# Side-chain replacements in a nanobody against a phage protein

The starting design is a 124-residue nanobody (VHH) modelled against a phage protein from Chlamydiia. None of these binders has been made or assayed, so every structure and binding effect is a prediction.

Target sequence: MENKFTWGDPVVIAKNAPLNFHPGEFASVCGFYKISSEEGAKEFQCKLGDWVYTVEFSDRSDIQIAELYLEKYDAK

Starting nanobody: QVQLQESGGGLEQAGDSLRLSCAASGLIPNVLANGWFRQAPGKEREFVAYIKTSDGNTYYTNSVKGRFTISRDNAKNTVYLQMNSLKPEDTAVYYCARLAPIPGTRSRRAKFYWGQGTQVTVSS

Structure prediction before any mutation:
């Protein structure tokens, strides 16, 4: 129900994500919304109520990606 | 119109230190985060360091941990990158960036605003 990430959070794309989602790369959360339609759920291969994020990479490109492919950036 | 300007770049020897500054010439309200990125010749721009406004937490790419420190001076609206124990592999153009809401819109979106870059060259 609640989103794991919010504006400005640093994230990394999960290593198991498809190549076009830049797996392993740093990104910053620039927007997010909750899936509220069946069409949206199909588009992102997720469920009603799941979260989708807009993330921006260092090359100024952005993508929309479901929460399951985002990981918290490890500060260690 | 707001512009970010990096300064402090130069030629250094391996093992030396250098401090980069990033100043804004105008007000960008509600800054969410500040970051440093770098681009070596023939390579893509890569993440170096990041600081969140809300909690002050800092994040670094692995190759710079323990050597580089990002910090912010809110009174001067300036972000710094302290670069210690420089290596030839640190040679790059360094860009500062700040994440802030897109003005004049209801999109609830943010974007990076980028500086022009400053060259850091480290010889062995």
């Amino acid at each position: 129900m609640e989103n794991k990430f919010t504006w400005g959070d640093p994230v990394v794309i999960a290593k198991n994500a498809p190549l076009n989602f830049h797996p392993g790369e740093f990104a910053s959360v620039c927007g997010f919304y909750k899936i509220s339609s069946e069409e949206g759920a199909k588009e992102f291969q997720c469920k009603l109520g799941d979260w989708v994020y807009t993330v921006e990479f260092s090359d100024r490109s952005d993508i929309q990606i479901a929460e399951l492919y985002l990981e918290k950036y490890d500060a260690k | 119109q707001v512009q970010l300007q990096e300064s402090g770049g130069g030629l250094e020897q391996a093992g030396d230190s250098l401090r980069l500054s990033c100043a804004a010439s105008g007000l960008i309200p509600n800054v969410l985060a500040n970051g440093w990125f770098r681009q070596a010749p023939g390579k893509e721009r890569e993440f170096v360091a990041y600081i969140k406004t809300s909690d002050g937490n800092t994040y670094y790419t692995n190759s710079v941990k323990g050597r580089f420190t990002i910090s912010r001076d809110n009174a001067k609206n300036t972000v710094y990158l302290q670069m210690n124990s420089l290596k030839p592999e640190d040679t790059a153009v360094y860009y500062c960036a700040r994440l802030a809401p897109i003005p004049g819109t209801r999109s609830r979106r943010a974007k990076f605003y980028w500086g022009q870059g400053t060259q850091v060259t480290v010889s062995s």

Residues are numbered sequentially along each chain, not by an antibody scheme. The nanobody sits against the target's strands and neighbouring loops. Its CDR1 and CDR3 meet target Trp7, while CDR2 lies over target Gly8 to Pro10. Its framework contributes too, with Phe37 and Phe47 resting on target Phe26.

Each mutant carries one replacement in the binder and is compared with the parent sequence, meaning the best design up to that point.

## Pro101 to Phe

Is this CDR3 mutant predicted to bind better, worse or about the same?

Result: Better. Both side chains rest on target Trp7, but an aromatic ring plausibly covers the indole more fully than proline does. Binder Arg109 and Ala110 also gain packing against target Cys30. Phe101 enters the parent sequence.

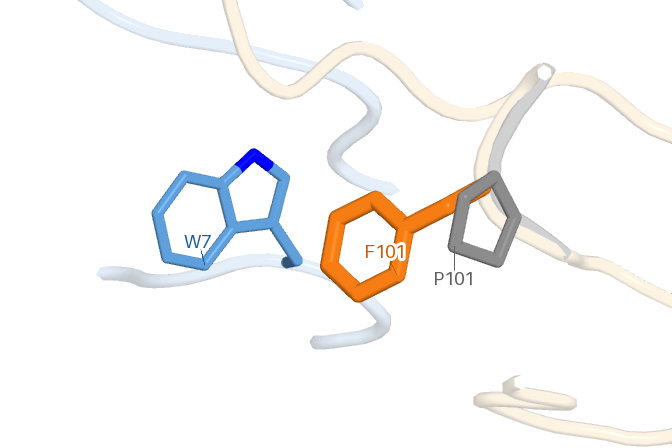
Pro101 to Phe beside target Trp7, with the old side chain gray, the new one orange and target residues blue. These views use one predicted model apiece and draw its polar contacts as dashes; a bond that most other predictions lack is treated as absent in the text.

## Lys52 to Tyr

A colleague expects this CDR2 replacement to weaken predicted binding. Does the model agree?

Result: Yes, predicted binding is weaker. Lysine forms a salt bridge with target Asp9 and leans on Pro10. Tyrosine instead touches target Gly8 and hydrogen-bonds to Asp9 and the Trp7 backbone, while binder Arg109 loses contact with target Cys30. Neutral hydrogen bonds apparently do not repay the lost charge pair, and Lys52 stays.

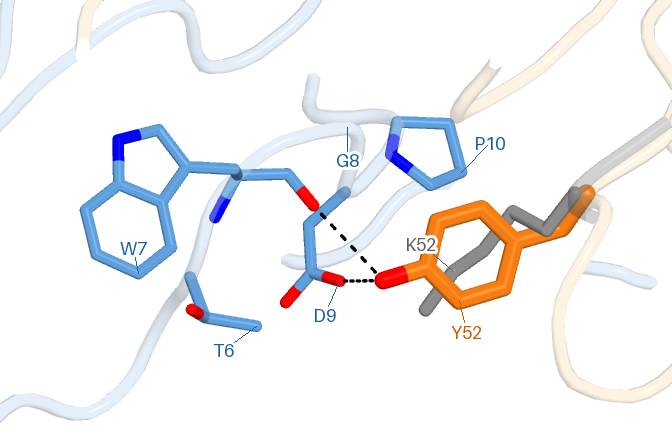
Lys52 to Tyr, with target Trp7, Gly8, Asp9 and Pro10.

## Tyr59 to Met

Is this CDR2 mutant worth synthesizing on the strength of its predicted binding?

Result: No, it is predicted to bind worse, so Tyr59 stays. Both residues meet target Pro10, Tyr73 and Ala75, and the contacts alone do not explain the loss. A flat, rigid ring may suit the proline and tyrosine better than a flexible chain.

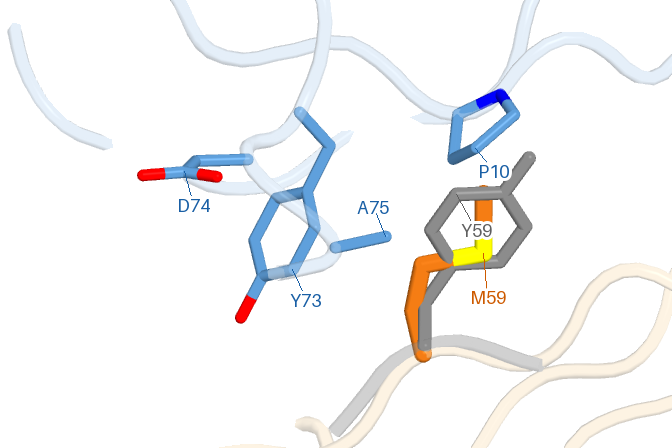
Tyr59 to Met, with target Pro10, Tyr73, Asp74 and Ala75.

## Lys111 to Ala

How should this CDR3 mutant be rated: better, worse or tied?

Result: A predicted tie, leaving Lys111 in place. Lysine only grazes target Cys30 and Glu56, and alanine just brushes Glu56, which suggests that the lysine contributes little directly. Two other contacts lapse without evident cost: binder Arg45 with target Ser58, and binder Leu99 with target Gly8.

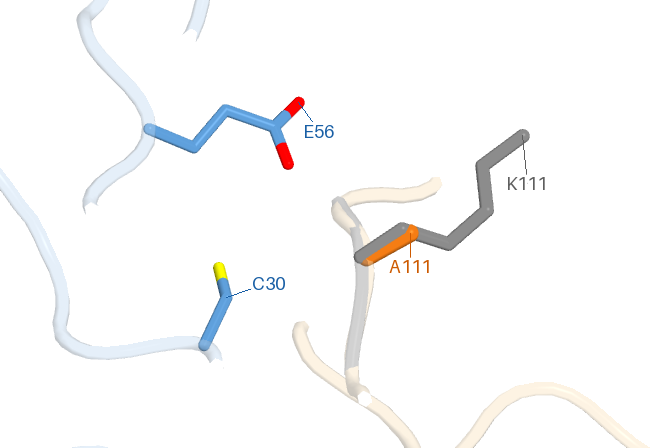
Lys111 to Ala, with target Cys30 and Glu56.

## Lys52 to Asn

Is my colleague right to suspect that this mutant is predicted to bind more poorly than the parent sequence?

Result: Yes, the prediction is far worse, and Lys52 is kept. The nanobody adopts a different pose, with Asn52 against target Phe32 and Trp51 instead of Asp9 and Pro10. Asparagine, like tyrosine, cannot form the salt bridge, so that charge pair may help hold CDR2 in place.

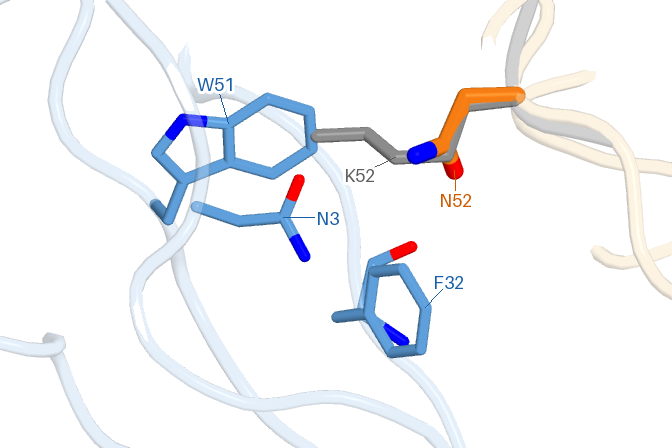
Lys52 to Asn in superimposed models, with target Asn3, Phe32 and Trp51.

## Leu32 to Met

Does its predicted affinity make this CDR1 mutant worth preparing?

Result: Probably not, since computed binding looks unchanged. Leucine and methionine both lie against target Trp7. They are similar in size and hydrophobicity and seem to do the same job. Leu32 remains.

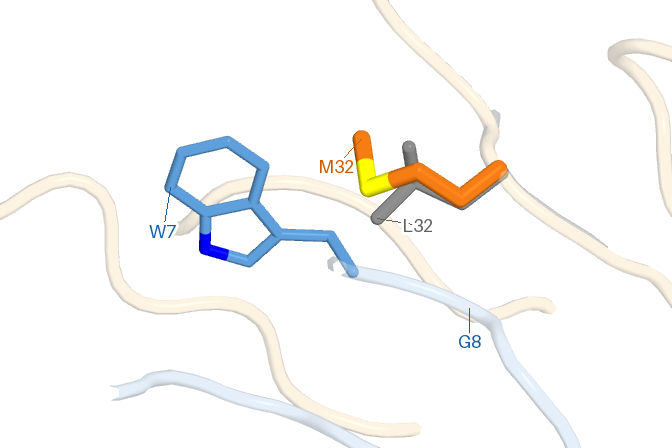
Leu32 to Met, with target Trp7 and Gly8.

## Arg109 to Met

Does this CDR3 replacement come out ahead, behind or level?

Result: Ahead in predicted binding, and Met109 joins the parent sequence. Arginine packs against target Cys30 and Thr54 and forms a salt bridge with Asp62. Methionine gives up the bridge, keeps both packing partners and adds target Gly31. This patch seems to reward nonpolar coverage more than a charge pair, perhaps because methionine is easier to strip of water.

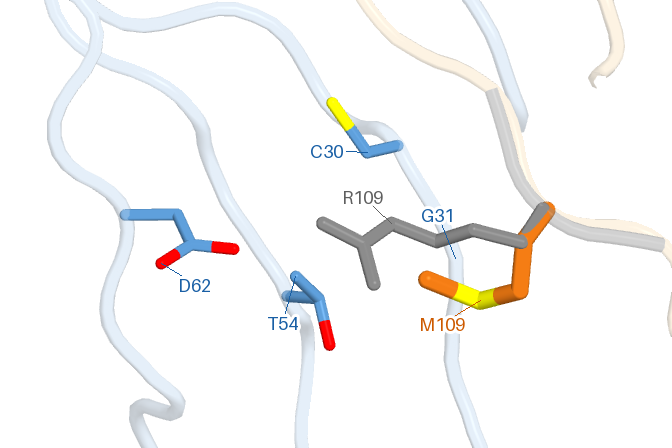
Arg109 to Met, with target Cys30, Gly31, Thr54 and Asp62.

## Tyr59 to Phe

A colleague thinks that removing this hydroxyl weakens computed binding. Is that borne out?

Result: No, modelled binding is comparable, and Tyr59 is retained. Phenylalanine keeps target Pro10, Tyr73 and Ala75 but drops the contact with Asp74 that tyrosine makes in the current parent. Binder Tyr50 gains packing on target Gly8. Together with the methionine mutant, this suggests that the ring matters more than its hydroxyl.

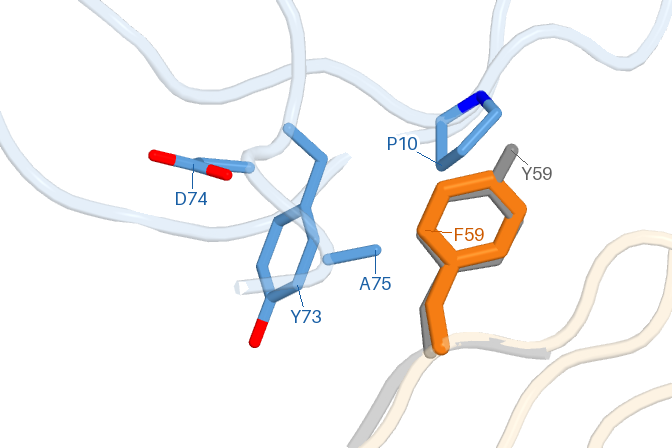
Tyr59 to Phe, with target Pro10, Tyr73, Asp74 and Ala75.

## Leu99 to Met

Judged by its predicted binding, does this CDR3 mutant merit synthesis?

Result: Yes, it is predicted to bind better, and Met99 is carried forward. Leucine packs against target Gly8, whereas methionine lightly touches Gly8, Ser28, Val29, Cys30 and Glu56. An unbranched chain may follow this surface more easily, though such faint contacts do not clearly account for the gain.

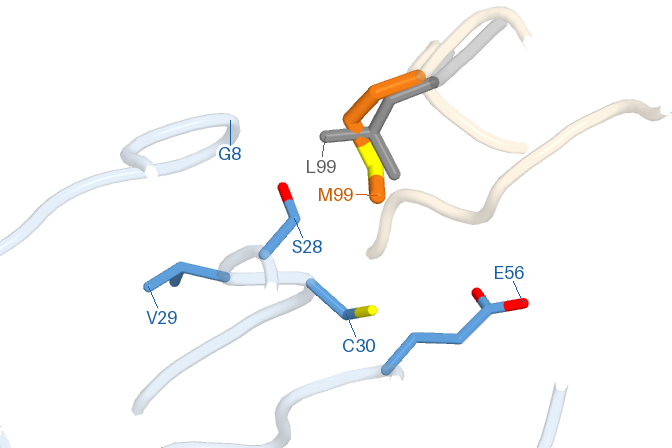
Leu99 to Met, with target Gly8, Ser28, Val29, Cys30 and Glu56.

## Arg108 to Thr

Which label fits this CDR3 mutant: better, worse or tie?

Result: Tie, by prediction, so Arg108 stays. Arginine lies against target Trp7 and also hydrogen-bonds to it through the binder's backbone. Threonine loses the packing but preserves the bond. The main chain, which both residues share, seems to supply the useful interaction.

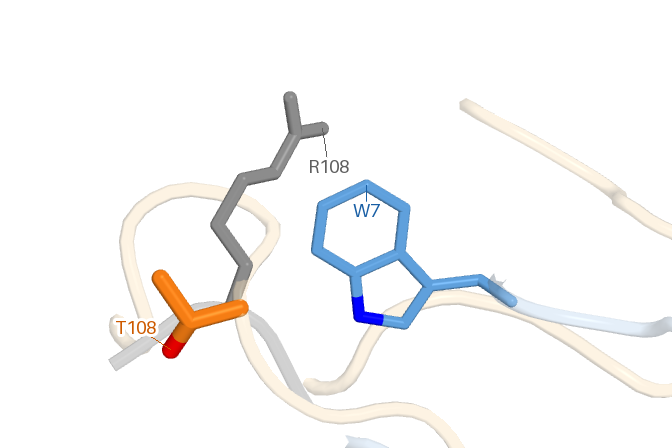
Arg108 to Thr, with target Trp7.

## Ala110 to Leu

Is this CDR3 mutant predicted to bind less well, as a colleague supposes?

Result: Yes, it is predicted to be far worse, and Ala110 stays. Alanine makes a backbone-to-backbone hydrogen bond with target Cys30, while the leucine mutant has no reliable placement on the target. That bond brings the two main chains close, probably leaving too little room for a bulky side chain.

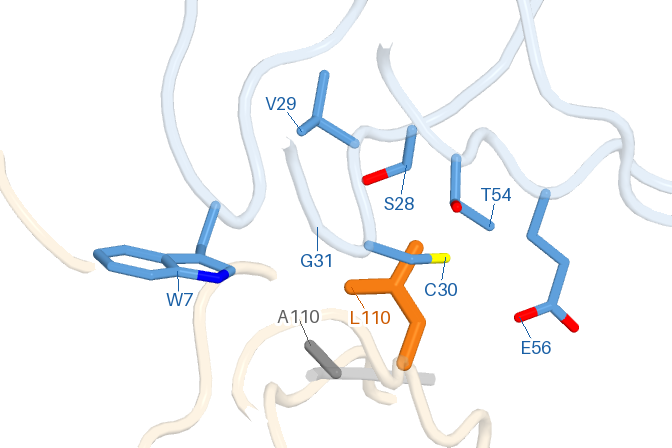
Ala110 to Leu overlaid on the parent's pose, with target Trp7, Ser28 to Gly31, Thr54 and Glu56.

## Lys111 to Met

Does the modelled binding give a reason to make this mutant?

Result: No, it is predicted to bind far worse, and Lys111 remains. The model cannot place the mutant with confidence. Lysine's faint contacts with target Cys30 and Glu56 do not explain this. Since alanine is tolerated in an earlier parent, lost charge alone is an unlikely cause.

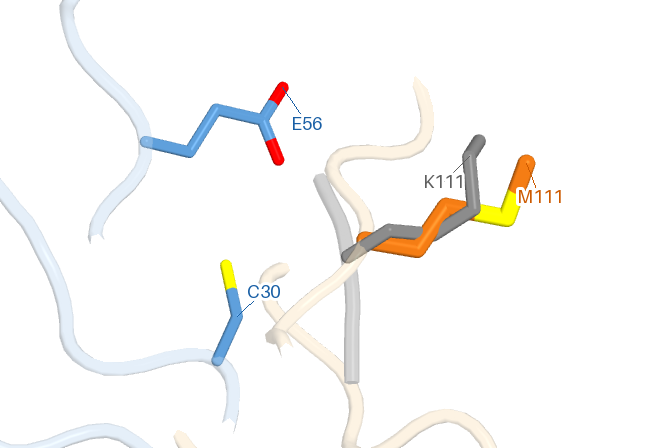
Lys111 to Met overlaid on the parent's pose, with target Cys30 and Glu56.

## Leu32 to Phe

Is an aromatic ring here better, worse or equivalent?

Result: Far worse in the prediction, so Leu32 is kept. Leucine now nestles against target Trp7 and Gly8, but phenylalanine leaves the binding pose uncertain. A site that accepts leucine or flexible methionine may be too tight for a broad, rigid ring.

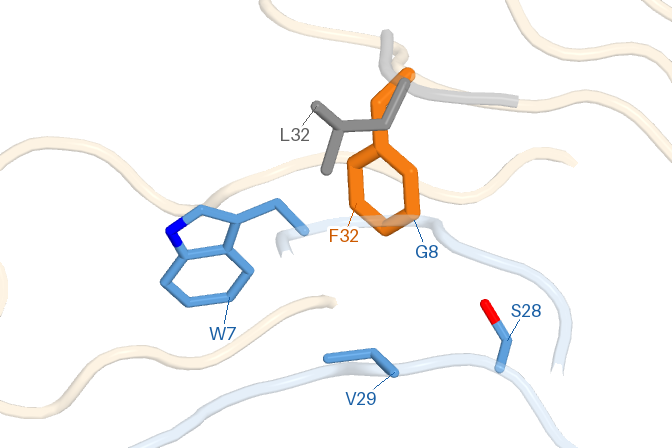
Leu32 to Phe, with target Trp7, Gly8, Ser28 and Val29.

## Tyr50 to Gly

My colleague expects weaker modelled binding from this CDR2 mutant. Is that a fair forecast?

Result: Yes, computed binding is far worse, and Tyr50 stays. Tyrosine packs against target Pro10 and Phe26 and hydrogen-bonds to Ser28 and the Gly8 backbone. Glycine has no side chain for either role, and no dependable pose emerges. This mutant cannot separate the ring's contribution from the hydroxyl's.

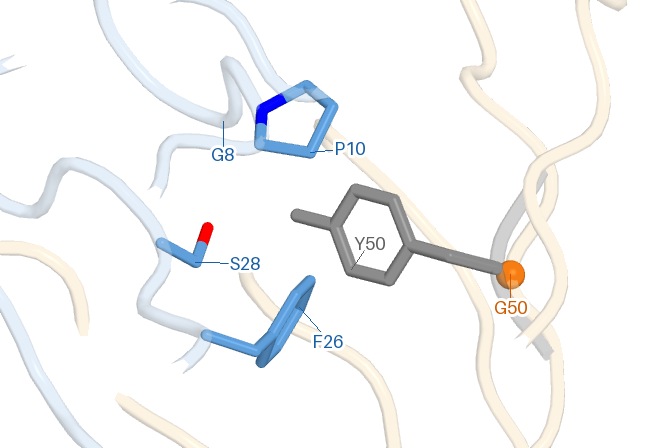
Tyr50 to Gly overlaid on the parent's pose, with target Gly8, Pro10, Phe26 and Ser28.

## Met109 to Glu

Does its computed affinity make this mutant a candidate for synthesis?

Result: No, it is expected to bind far worse, so Met109 remains. The pose shifts, and glutamate merely skims target Gly8 and Pro10, leaving methionine's patch of Cys30, Gly31 and Thr54. Binder Met99 gains packing on target Cys30. A carboxylate is probably ill suited to a nonpolar patch near target Asp62, the acid that arginine can pair with.

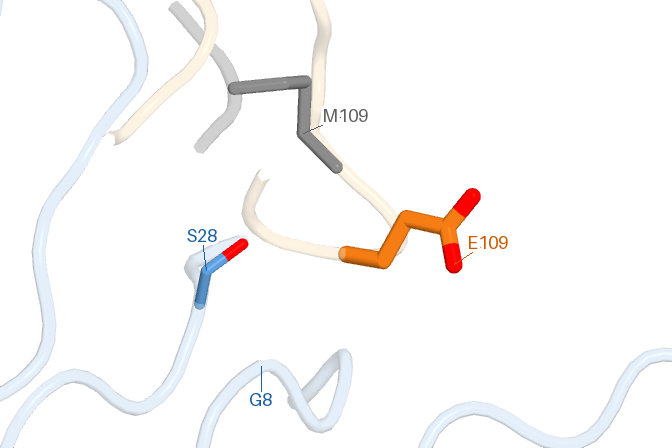
Met109 to Glu in superimposed models, with target Gly8 and Ser28.

## Tyr59 to His

Does this mutant rank above, below or alongside the parent sequence?

Result: Far below in predicted binding, and Tyr59 stays. Tyrosine rests on target Pro10 and Tyr73, whereas histidine yields no trustworthy pose. Aromaticity alone seems insufficient. The results for Phe, Met and His together suggest a preference for a hydrophobic six-membered ring over a flexible chain or a smaller, polar ring.

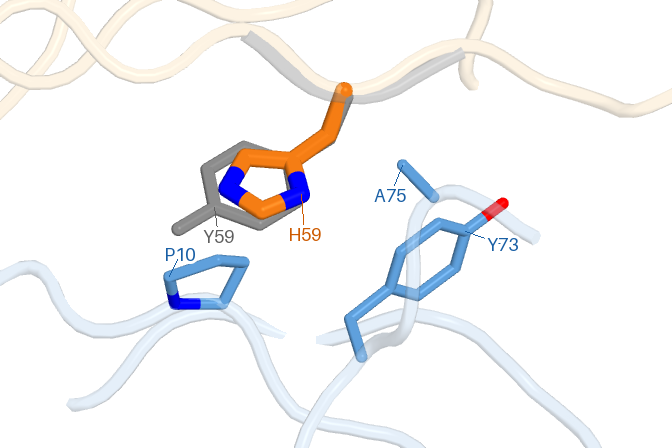
Tyr59 to His overlaid on the parent's pose, with target Pro10, Tyr73 and Ala75.

## Leu32 to Ile

A colleague believes that this isomer lowers predicted affinity. Do the calculations concur?

Result: Yes, predicted binding is worse, and Leu32 is retained. Isoleucine keeps target Trp7 but loses Gly8. Elsewhere, binder Met99 gains packing on target Ser28, and binder Glu44 no longer sits near the like charge of target Asp59, yet these do not compensate. Branching next to the backbone, absent in leucine and methionine, may spoil the fit.

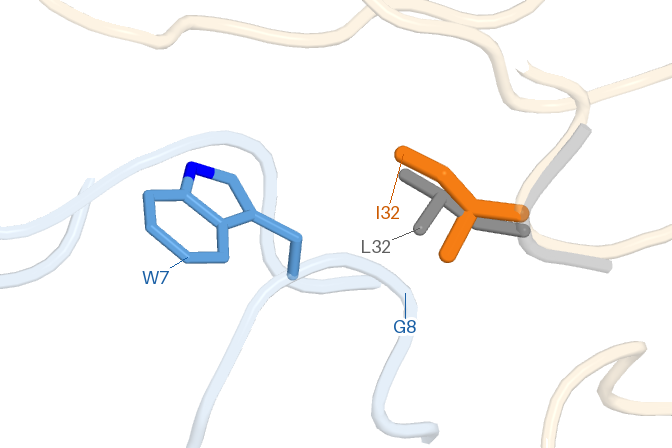
Leu32 to Ile, with target Trp7 and Gly8.

## Ala110 to Ile

Would its predicted affinity justify making this mutant?

Result: No, it is predicted to bind far worse, and Ala110 stays. The model finds no convincing pose to replace the one in which alanine's backbone bonds to that of target Cys30. As with leucine, crowding is the likely cause.

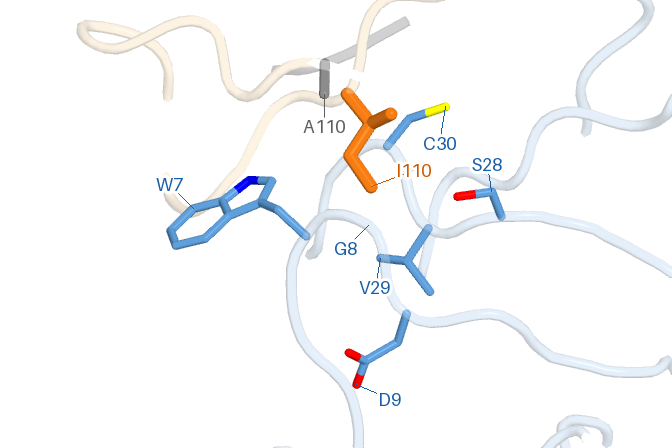
Ala110 to Ile overlaid on the parent's pose, with target Trp7 to Asp9 and Ser28 to Cys30.

## The resulting design

The best design carries three CDR3 replacements: Leu99 to Met, Pro101 to Phe and Arg109 to Met. It is predicted to bind far better than the starting nanobody, with a confidently modelled interface.

Final sequence: QVQLQESGGGLEQAGDSLRLSCAASGLIPNVLANGWFRQAPGKEREFVAYIKTSDGNTYYTNSVKGRFTISRDNAKNTVYLQMNSLKPEDTAVYYCARMAFIPGTRSRMAKFYWGQGTQVTVSS

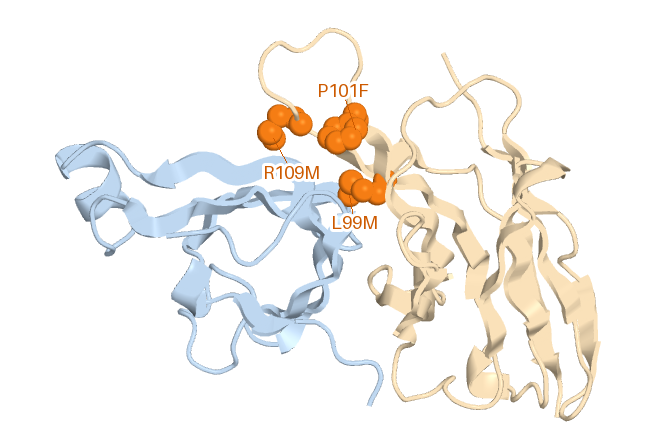
The final complex, with the target pale blue, the binder pale orange and side chains that differ from the start as orange spheres.

## What this target wants from a binder

The predictions favor hydrophobic side chains shaped to their sites. Around target Trp7, that means Phe at binder position 101 and Leu or Met at 32. They also favor Met at 109, over target Cys30, Gly31 and Thr54, and Met at 99. Binder Ala110 appears to need its small size to pair backbones with target Cys30, while position 108 accepts Arg or Thr.

In CDR2, the models favor Tyr50 for its packing and hydrogen bonds, Lys52 opposite target Asp9, and Tyr or Phe at 59 against target Pro10 and Tyr73. Binder Phe37, Arg45, Phe47, Tyr60, Phe112 and Trp114 also line the interface, but their preferences are untested.

The predictions argue against bulk at binder position 110, Phe or Ile at 32, Gly at 50, neutral replacements at 52, Met or His at 59, an acid at 109 and Met at 111. A salt bridge has to be judged by its site: the one to target Asp9 appears worth keeping, while the one to Asp62 can be traded for nonpolar packing.